Side-chain recognition between a minibinder and phosphoribosylglycinamide formyltransferase 1

The target is bacterial phosphoribosylglycinamide formyltransferase 1: MDGCRWFLERAESSGSSKLRSSDKGSRVKVKVAIAVSGKGRSLENFLASDYPFEVSAVITSNAKAGAVDIARKHDLPLYFFDAKSPDAKGLEAWLKDHAIEWIALAGFLKIFPSLPAYASHVVNIHPALLPSYGGHGMYGMKVHEAIAAAKEAESGATIHFVNECYDEGAIIAQGKVNISSCVSADDIAHRVFELECRLYPAVLSRLVSGELPLPQPMIWQYQE

The starting design is an 89-residue minibinder: MDEAVLRLTERALRALSKGDTVYVKVENEEGVPARADIYSYSGGRYLAIIEFPGEPEPEEIIIENREDLYRLLKPLKASVIRSSRELRQ

Structure prediction before any mutation:
Amino acid sequence: MDGCRWFLERAESSGSSKLRSSDKGSRVKVKVAIAVSGKGRSLENFLASDYPFEVSAVITSNAKAGAVDIARKHDLPLYFFDAKSPDAKGLEAWLKDHAIEWIALAGFLKIFPSLPAYASHVVNIHPALLPSYGGHGMYGMKVHEAIAAAKEAESGATIHFVNECYDEGAIIAQGKVNISSCVSADDIAHRVFELECRLYPAVLSRLVSGELPLPQPMIWQYQE
Amino acid sequence: MDEAVLRLTERALRALSKGDTVYVKVENEEGVPARADIYSYSGGRYLAIIEFPGEPEPEEIIIENREDLYRLLKPLKASVIRSSRELRQ
Repeated sequence: MDGCRWFLERAESSGSSKLRSSDKGSRVKVKVAIAVSGKGRSLENFLASDYPFEVSAVITSNAKAGAVDIARKHDLPLYFFDAKSPDAKGLEAWLKDHAIEWIALAGFLKIFPSLPAYASHVVNIHPALLPSYGGHGMYGMKVHEAIAAAKEAESGATIHFVNECYDEGAIIAQGKVNISSCVSADDIAHRVFELECRLYPAVLSRLVSGELPLPQPMIWQYQE
Repeated sequence: MDEAVLRLTERALRALSKGDTVYVKVENEEGVPARADIYSYSGGRYLAIIEFPGEPEPEEIIIENREDLYRLLKPLKASVIRSSRELRQ
């Protein structure tokens, strides 16, 4: 059953004098915005568990992205980013209005604008062990196809800064996965995505606590 | 101008100006209910998405100002507005 029906109207009319358990927090969690262009599987993963941060806003570049449905289901505010007219100041103001502290890109296929108020607070995940298999044109399945063609025994994912003042793209963390038994790029993609689902929340949790990043040139090596 | 729809329009704009997503109870000429979802959009604009049950495609409408929003809400008999901030509390 679609979630766009009358739930909101009925819930409002049923009496709001009751308290609810959503107020368990003793401390206000750091608020994170997730930027996605596609189905939003990473967004769904962030929403599936309780973390020391709160996903509280969504940015998407595509009105038909699955992330729109996910945001509606969870009543998350959503910003539609138009890469042809990026409006960095408008986006920055919108993020501040939602008290966003960190921005995590997860399958965001457009260039993310420079936001001075969020310098060093924008991160991205790439489905390879950077610096290998990075650069222009290396996104999505193209990464896994290249890895499969090279017959690599190992793959992984890398989390890095996007708007770093010193060294844009500085690597924060990596996780490795053995792919010797994978027979196709699709197998590799699946294995890497399972890793990403553990790696990204682990890194975000440590970013909000201040445990990460490590002093350069150190990179946090994620262990199961 | 319909004063009730004008008041809803102003309330929606106040929420939208704060960056909230706005949900509006609407209905078509046949009385079929739906929800109009209004989102922030690059360039200080808004995007309204309306999906009526049984229709194959949602309607997508760019909202550039108060007049655009009023013209959207009036024929759809808009009646109830909620914001994403209100629903998450």

The site centers on a target strand running from Leu78 to Phe81, with Arg72, Trp94, Asp97 and His98 on nearby helices and Glu54, Asp75 and Asp82 in loops. The binder's second strand pairs with the backbone of target Phe80, while its last helix lies near target Asp75. The structures and binding effects described here, however plausible, are computed rather than measured. Each trial makes two swaps in the parent, the best design so far.

The first trial makes Arg85Ser and Arg88Lys in the last helix. Arg85 hydrogen-bonds to the backbone of target Asp97, while Arg88 forms a salt bridge with target Glu54 and contacts His74, Asp75 and Leu76. The variant is predicted to associate about as readily as the parent, which stays. Ser85 makes no lasting contact and Lys88 only rests against target Asp75, so the lost bonds seem dispensable here.

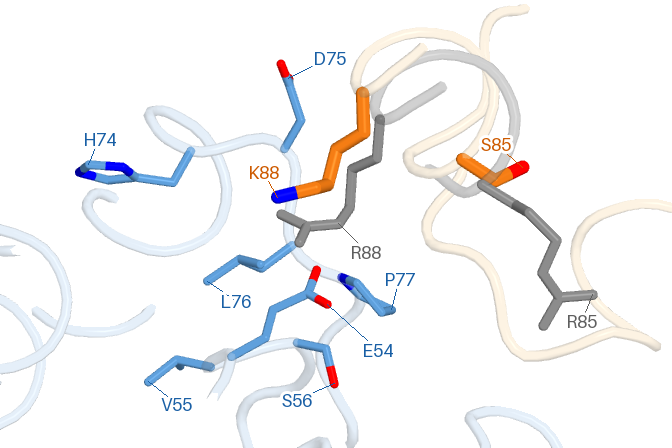
Arg88Lys and Arg85Ser near target Glu54 and Asp75, with old side chains gray, new ones orange and target residues blue. The close-ups each come from a single predicted structure, whose polar contacts are dashed; a bond that most other predictions lack is treated as absent in the text.

The second trial makes Thr21Ser and Ser40Asn. Thr21, in a loop, hydrogen-bonds to the backbone of target Leu78. Ser40, on the pairing strand, lies against target Tyr79 and Trp94 and hydrogen-bonds to the latter. Predicted affinity improves greatly, and the variant becomes the parent. Ser21 keeps its bond, while Asn40 keeps the packing and strand pairing without the bond to Trp94. Binder Tyr23 now meets target Arg72, and binder Tyr41 meets target Asp82, suggesting a better overall fit.

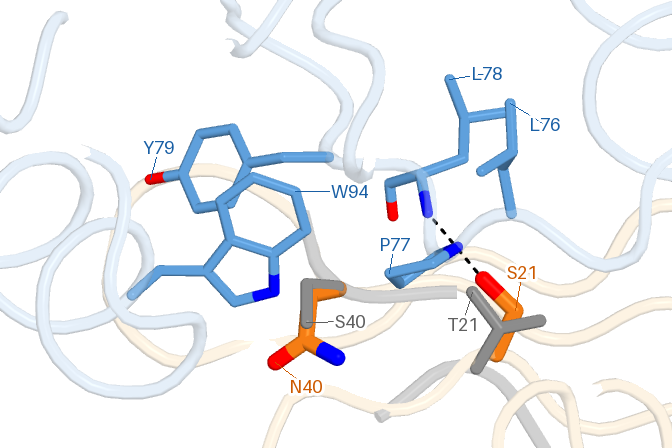
Ser40Asn and Thr21Ser beside target Leu78, Tyr79 and Trp94.

The third trial combines Asn40Asp, against target Tyr79 and Trp94, with Arg88Gln, at the salt bridge to target Glu54. The variant probably binds far worse, by prediction, and is dropped. No reliable bound arrangement emerges. A carboxylate may be costly to shield from water beside aromatic rings, and glutamine removes a positive charge near acidic target residues.

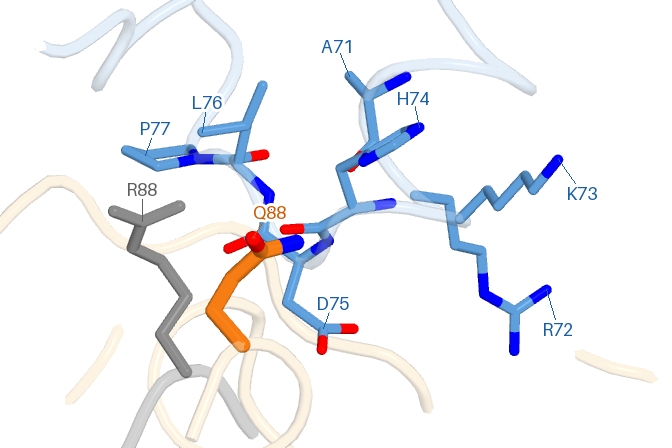
Arg88Gln, overlaid on the parent's pose, near target Asp75, Leu76 and Pro77.

The fourth trial makes Tyr39Arg and Ser84Asn. Tyr39, on the pairing strand, covers target Leu78 and Phe80, while Ser84, in the last helix, only grazes target Asp75, Leu76 and Pro77. When these swaps enter the parent, predicted binding is greatly weakened, and they are discarded. The binder finds no dependable placement. Arginine is plausibly a poor cover for a nonpolar patch, though Asn84 may share the blame.

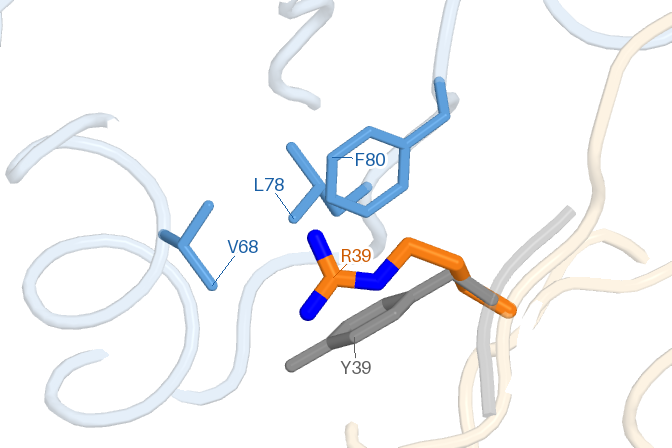
Tyr39Arg, overlaid on the parent's pose, near target Val68, Leu78 and Phe80.

The fifth trial introduces Asn40Trp, facing target Tyr79 and Trp94, and Ser84Tyr, at the light contact with target Asp75 to Pro77. The variant is expected to associate far less readily than the parent, which stands. Trp40 keeps the old partners and Tyr84 lies against target Asp75 and Leu76, but the binder shifts. Binder Tyr23 leaves target Arg72, and binder Arg88 leaves target Glu54. The bulky rings may be accommodated only by moving the whole binder.

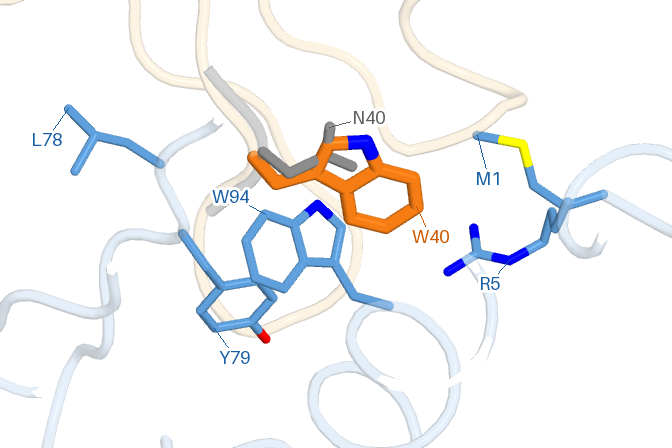
Asn40Trp near target Tyr79 and Trp94, with the parent overlaid on the variant's pose.

The sixth trial makes Ser84Thr and Leu87Arg in the last helix, where Ser84 brushes the target's Asp75 loop and Leu87 rests on Asp75 itself. Computed affinity improves, and both swaps are carried forward. Thr84 now packs against target Asp75 and Pro77, and Arg87 stays on Asp75. Binder Arg82 gains a salt bridge to that aspartate, and binder Tyr39 reaches target Val68. Threonine's extra methyl may fill a small gap, though either swap could be responsible.

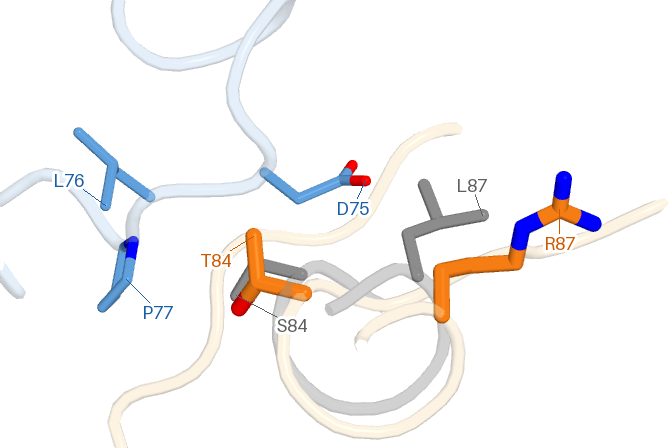
Ser84Thr and Leu87Arg beside target Asp75, Leu76 and Pro77.

The seventh trial makes Arg35Phe and Arg88Gln. Arg35, on the pairing strand, touches target Arg72 despite their like charges, and Arg88 pairs with target Glu54. The modelled variant probably binds far worse and is set aside. Phe35 scarcely reaches Arg72, and Gln88 holds no steady contact. Any relief of repulsion seems outweighed by lost packing or by the missing charge at position 88.

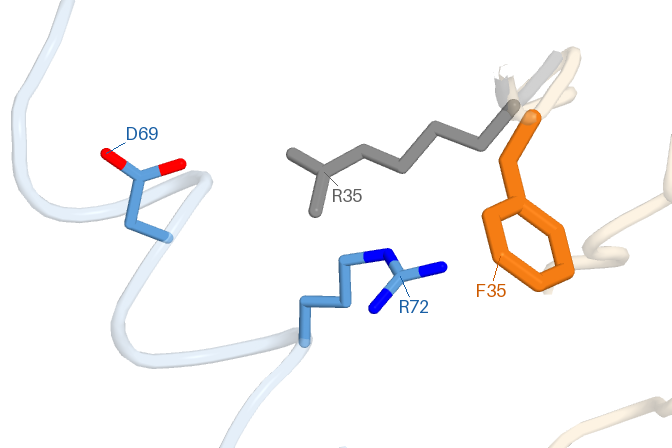
Arg35Phe near target Asp69 and Arg72.

The eighth trial makes Tyr41Phe and Arg87Leu. Tyr41, on the pairing strand, lies against target Phe80 and Asp82 and hydrogen-bonds to the aspartate, while Arg87 rests on target Asp75. When these swaps are introduced, predicted binding is improved, giving a new parent. Phe41 keeps the packing without the hydrogen bond, Leu87 stays on Asp75, and binder Arg88 returns to that residue. The previously gained contacts of binder Tyr39 and Arg82 lapse. The ring at position 41 appears to matter more than its hydroxyl, but the contacts do not clearly explain the gain.

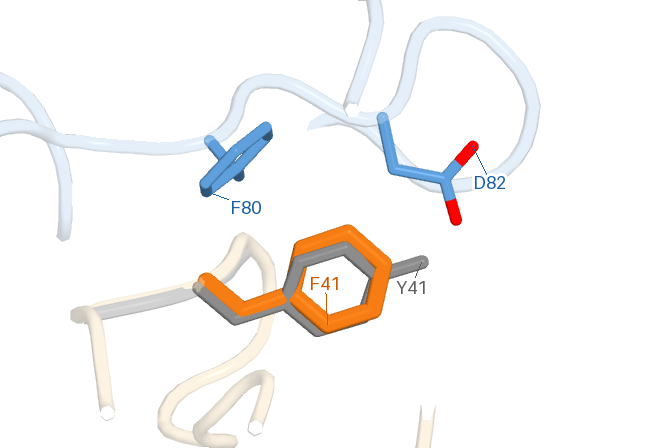
Tyr41Phe beside target Phe80 and Asp82.

The ninth trial makes Lys18Arg and Glu30Arg. Lys18, in the first helix, skims target Asp97 and His98, and Glu30, in a loop, has no regular partner. The variant is predicted to associate about as readily as the parent, which is retained. Neither arginine adds a contact, probably because both lie outside the main interface.

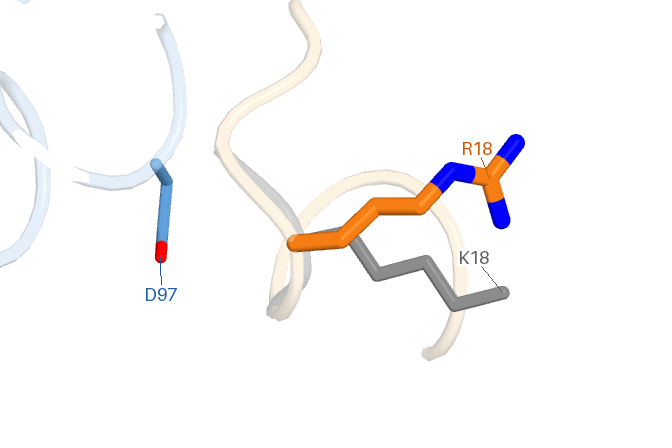
Lys18Arg near target Asp97.

The tenth trial makes Glu27Arg in the first strand and Lys74Arg in the second helix, where neither residue consistently touches the target. Predicted affinity holds roughly steady, and the parent is unchanged. The arginines also find no partner, so even a charge reversal seems to matter little here.

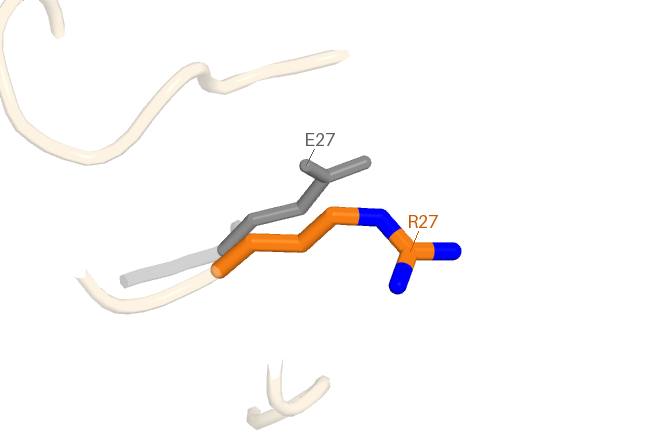
Glu27Arg, with no target residue near enough to be drawn.

The eleventh trial makes Asp37Tyr and Arg88Tyr. Asp37, on the pairing strand, forms a salt bridge with target Arg72, as Arg88 does with target Glu54. Prediction suggests that the variant binds far worse, and it is not kept. No convincing complex forms. Replacing both charged partners with large neutral rings may remove the complementarity that positions the binder.

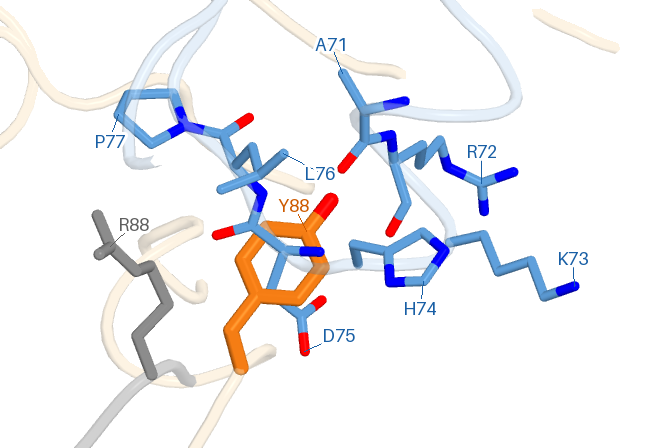
Arg88Tyr, overlaid on the parent's pose, near target Asp75, Leu76 and Pro77.

The twelfth trial combines Lys18Arg, at the fringe near target Asp97 and His98, with Ser21Thr, at the hydrogen bond to target Leu78. With these swaps, computed binding is left essentially unchanged, and the parent stays. Thr21 keeps the bond and Arg18 remains marginal, although binder Glu60 loses touch with target Ala63. Either hydroxyl residue seems to serve at position 21, which points to Ser40Asn as the likelier source of the second trial's gain.

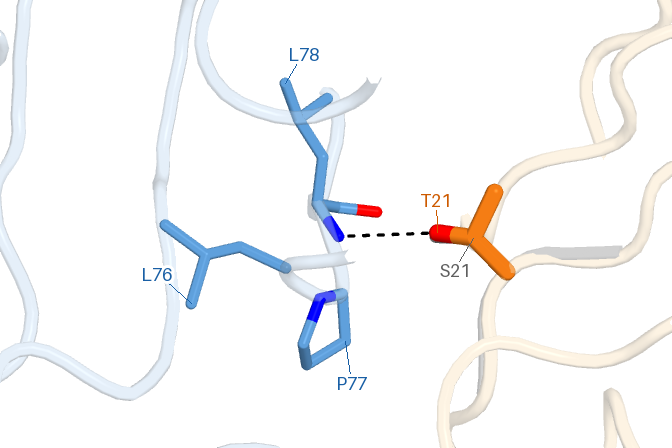
Ser21Thr beside target Leu76, Pro77 and Leu78.

The thirteenth trial makes Gly19Asn and Leu87Met. The backbone of Gly19, in a loop, hydrogen-bonds to target Trp94 and His98, and Leu87 lies on target Asp75. The variant is predicted to associate far less readily than the parent and is discarded. Asn19 keeps those bonds and adds contacts with target Trp94 and Asp97, while Met87 stays on Asp75 and binder Tyr23 moves from target Arg72 to Asp75. These contacts do not explain the decline, though the loop may need glycine's backbone freedom.

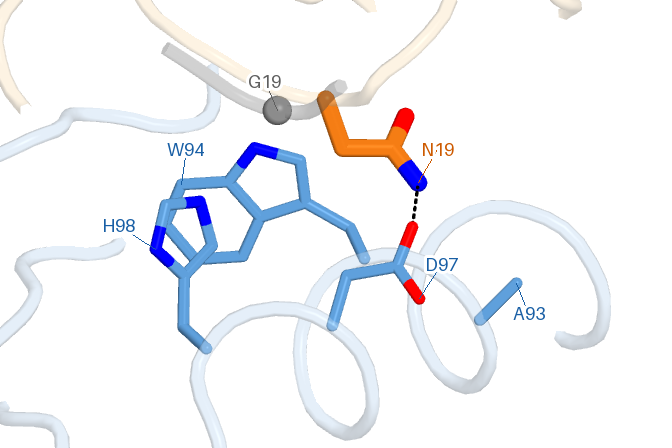
Gly19Asn near target Trp94, Asp97 and His98.

The fourteenth trial makes Asn40Lys, against target Tyr79 and Trp94, and Glu60Ala, where the binder's fourth strand touches target Ala63. Expected affinity declines sharply, so the parent remains. The variant has no trustworthy bound pose. Together with the aspartate and tryptophan variants, this suggests that position 40 suits neither charge nor bulk, although each came with another swap.

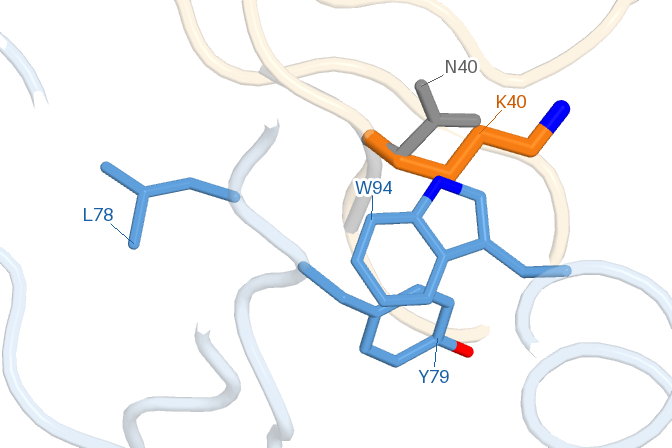
Asn40Lys beside target Leu78, Tyr79 and Trp94.

The fifteenth trial makes Ser21Ala and Gly43Met, both in loops. Ser21 hydrogen-bonds to the backbone of target Leu78, and the backbone of Gly43 bonds to target Asp87. In the prediction the variant probably binds worse, and it is dropped. Ala21 loses its contact. Met43 keeps its bond and leans on Asp87, but binder Ser42 loses a hydrogen bond to target Phe80. The missing hydroxyl or a strained turn could account for the decline.

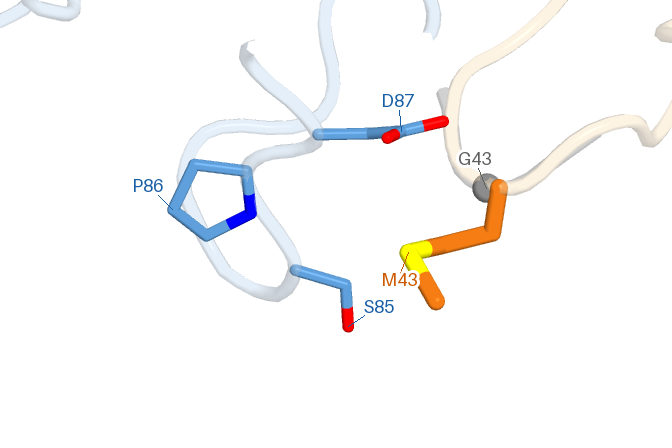
Gly43Met near target Ser85, Pro86 and Asp87.

The best design is the eighth trial's variant, which carries Thr21Ser, Ser40Asn, Tyr41Phe and Ser84Thr and is predicted to bind far better than the start, with a confidently modelled interface: MDEAVLRLTERALRALSKGDSVYVKVENEEGVPARADIYNFSGGRYLAIIEFPGEPEPEEIIIENREDLYRLLKPLKASVIRSTRELRQ

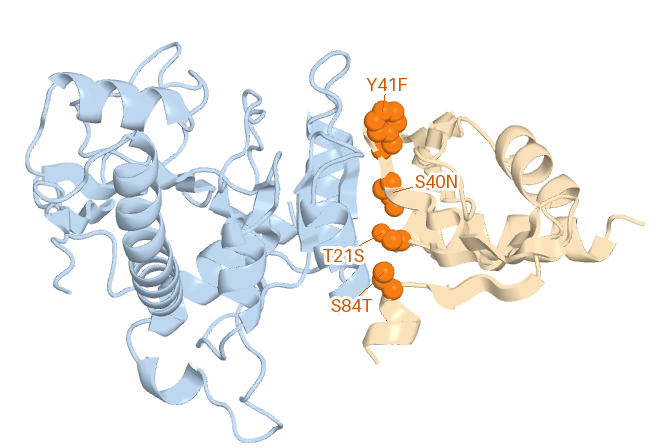
The final complex, with the target pale blue, the binder pale orange and side chains that differ from the start as orange spheres.

For this target, the predictions favor a binder strand paired with target Phe80 through binder positions 40 and 42. Aromatic rings at 39 and 41, supported by Leu47 and Ile49, cover the patch formed by target Leu78 and Phe80. Position 40 favors a compact, neutral, polar side chain, with asparagine the best seen, against target Tyr79 and Trp94. The binder's loops favor a hydroxyl at 21 and glycine at 19 and 43, and threonine at 84 suits the target's Asp75 loop.

Around this core, the favored designs keep binder Asp37 and Arg35 beside target Arg72, and a positive residue at 88 near target Glu54 and Asp75. Binder positions 18, 27, 30 and 74 appear tolerant of arginine. The predictions argue against charge or bulk at 40, arginine at 39, a large ring at 84 and a neutral residue at 88, though all these preferences are inferred from paired swaps.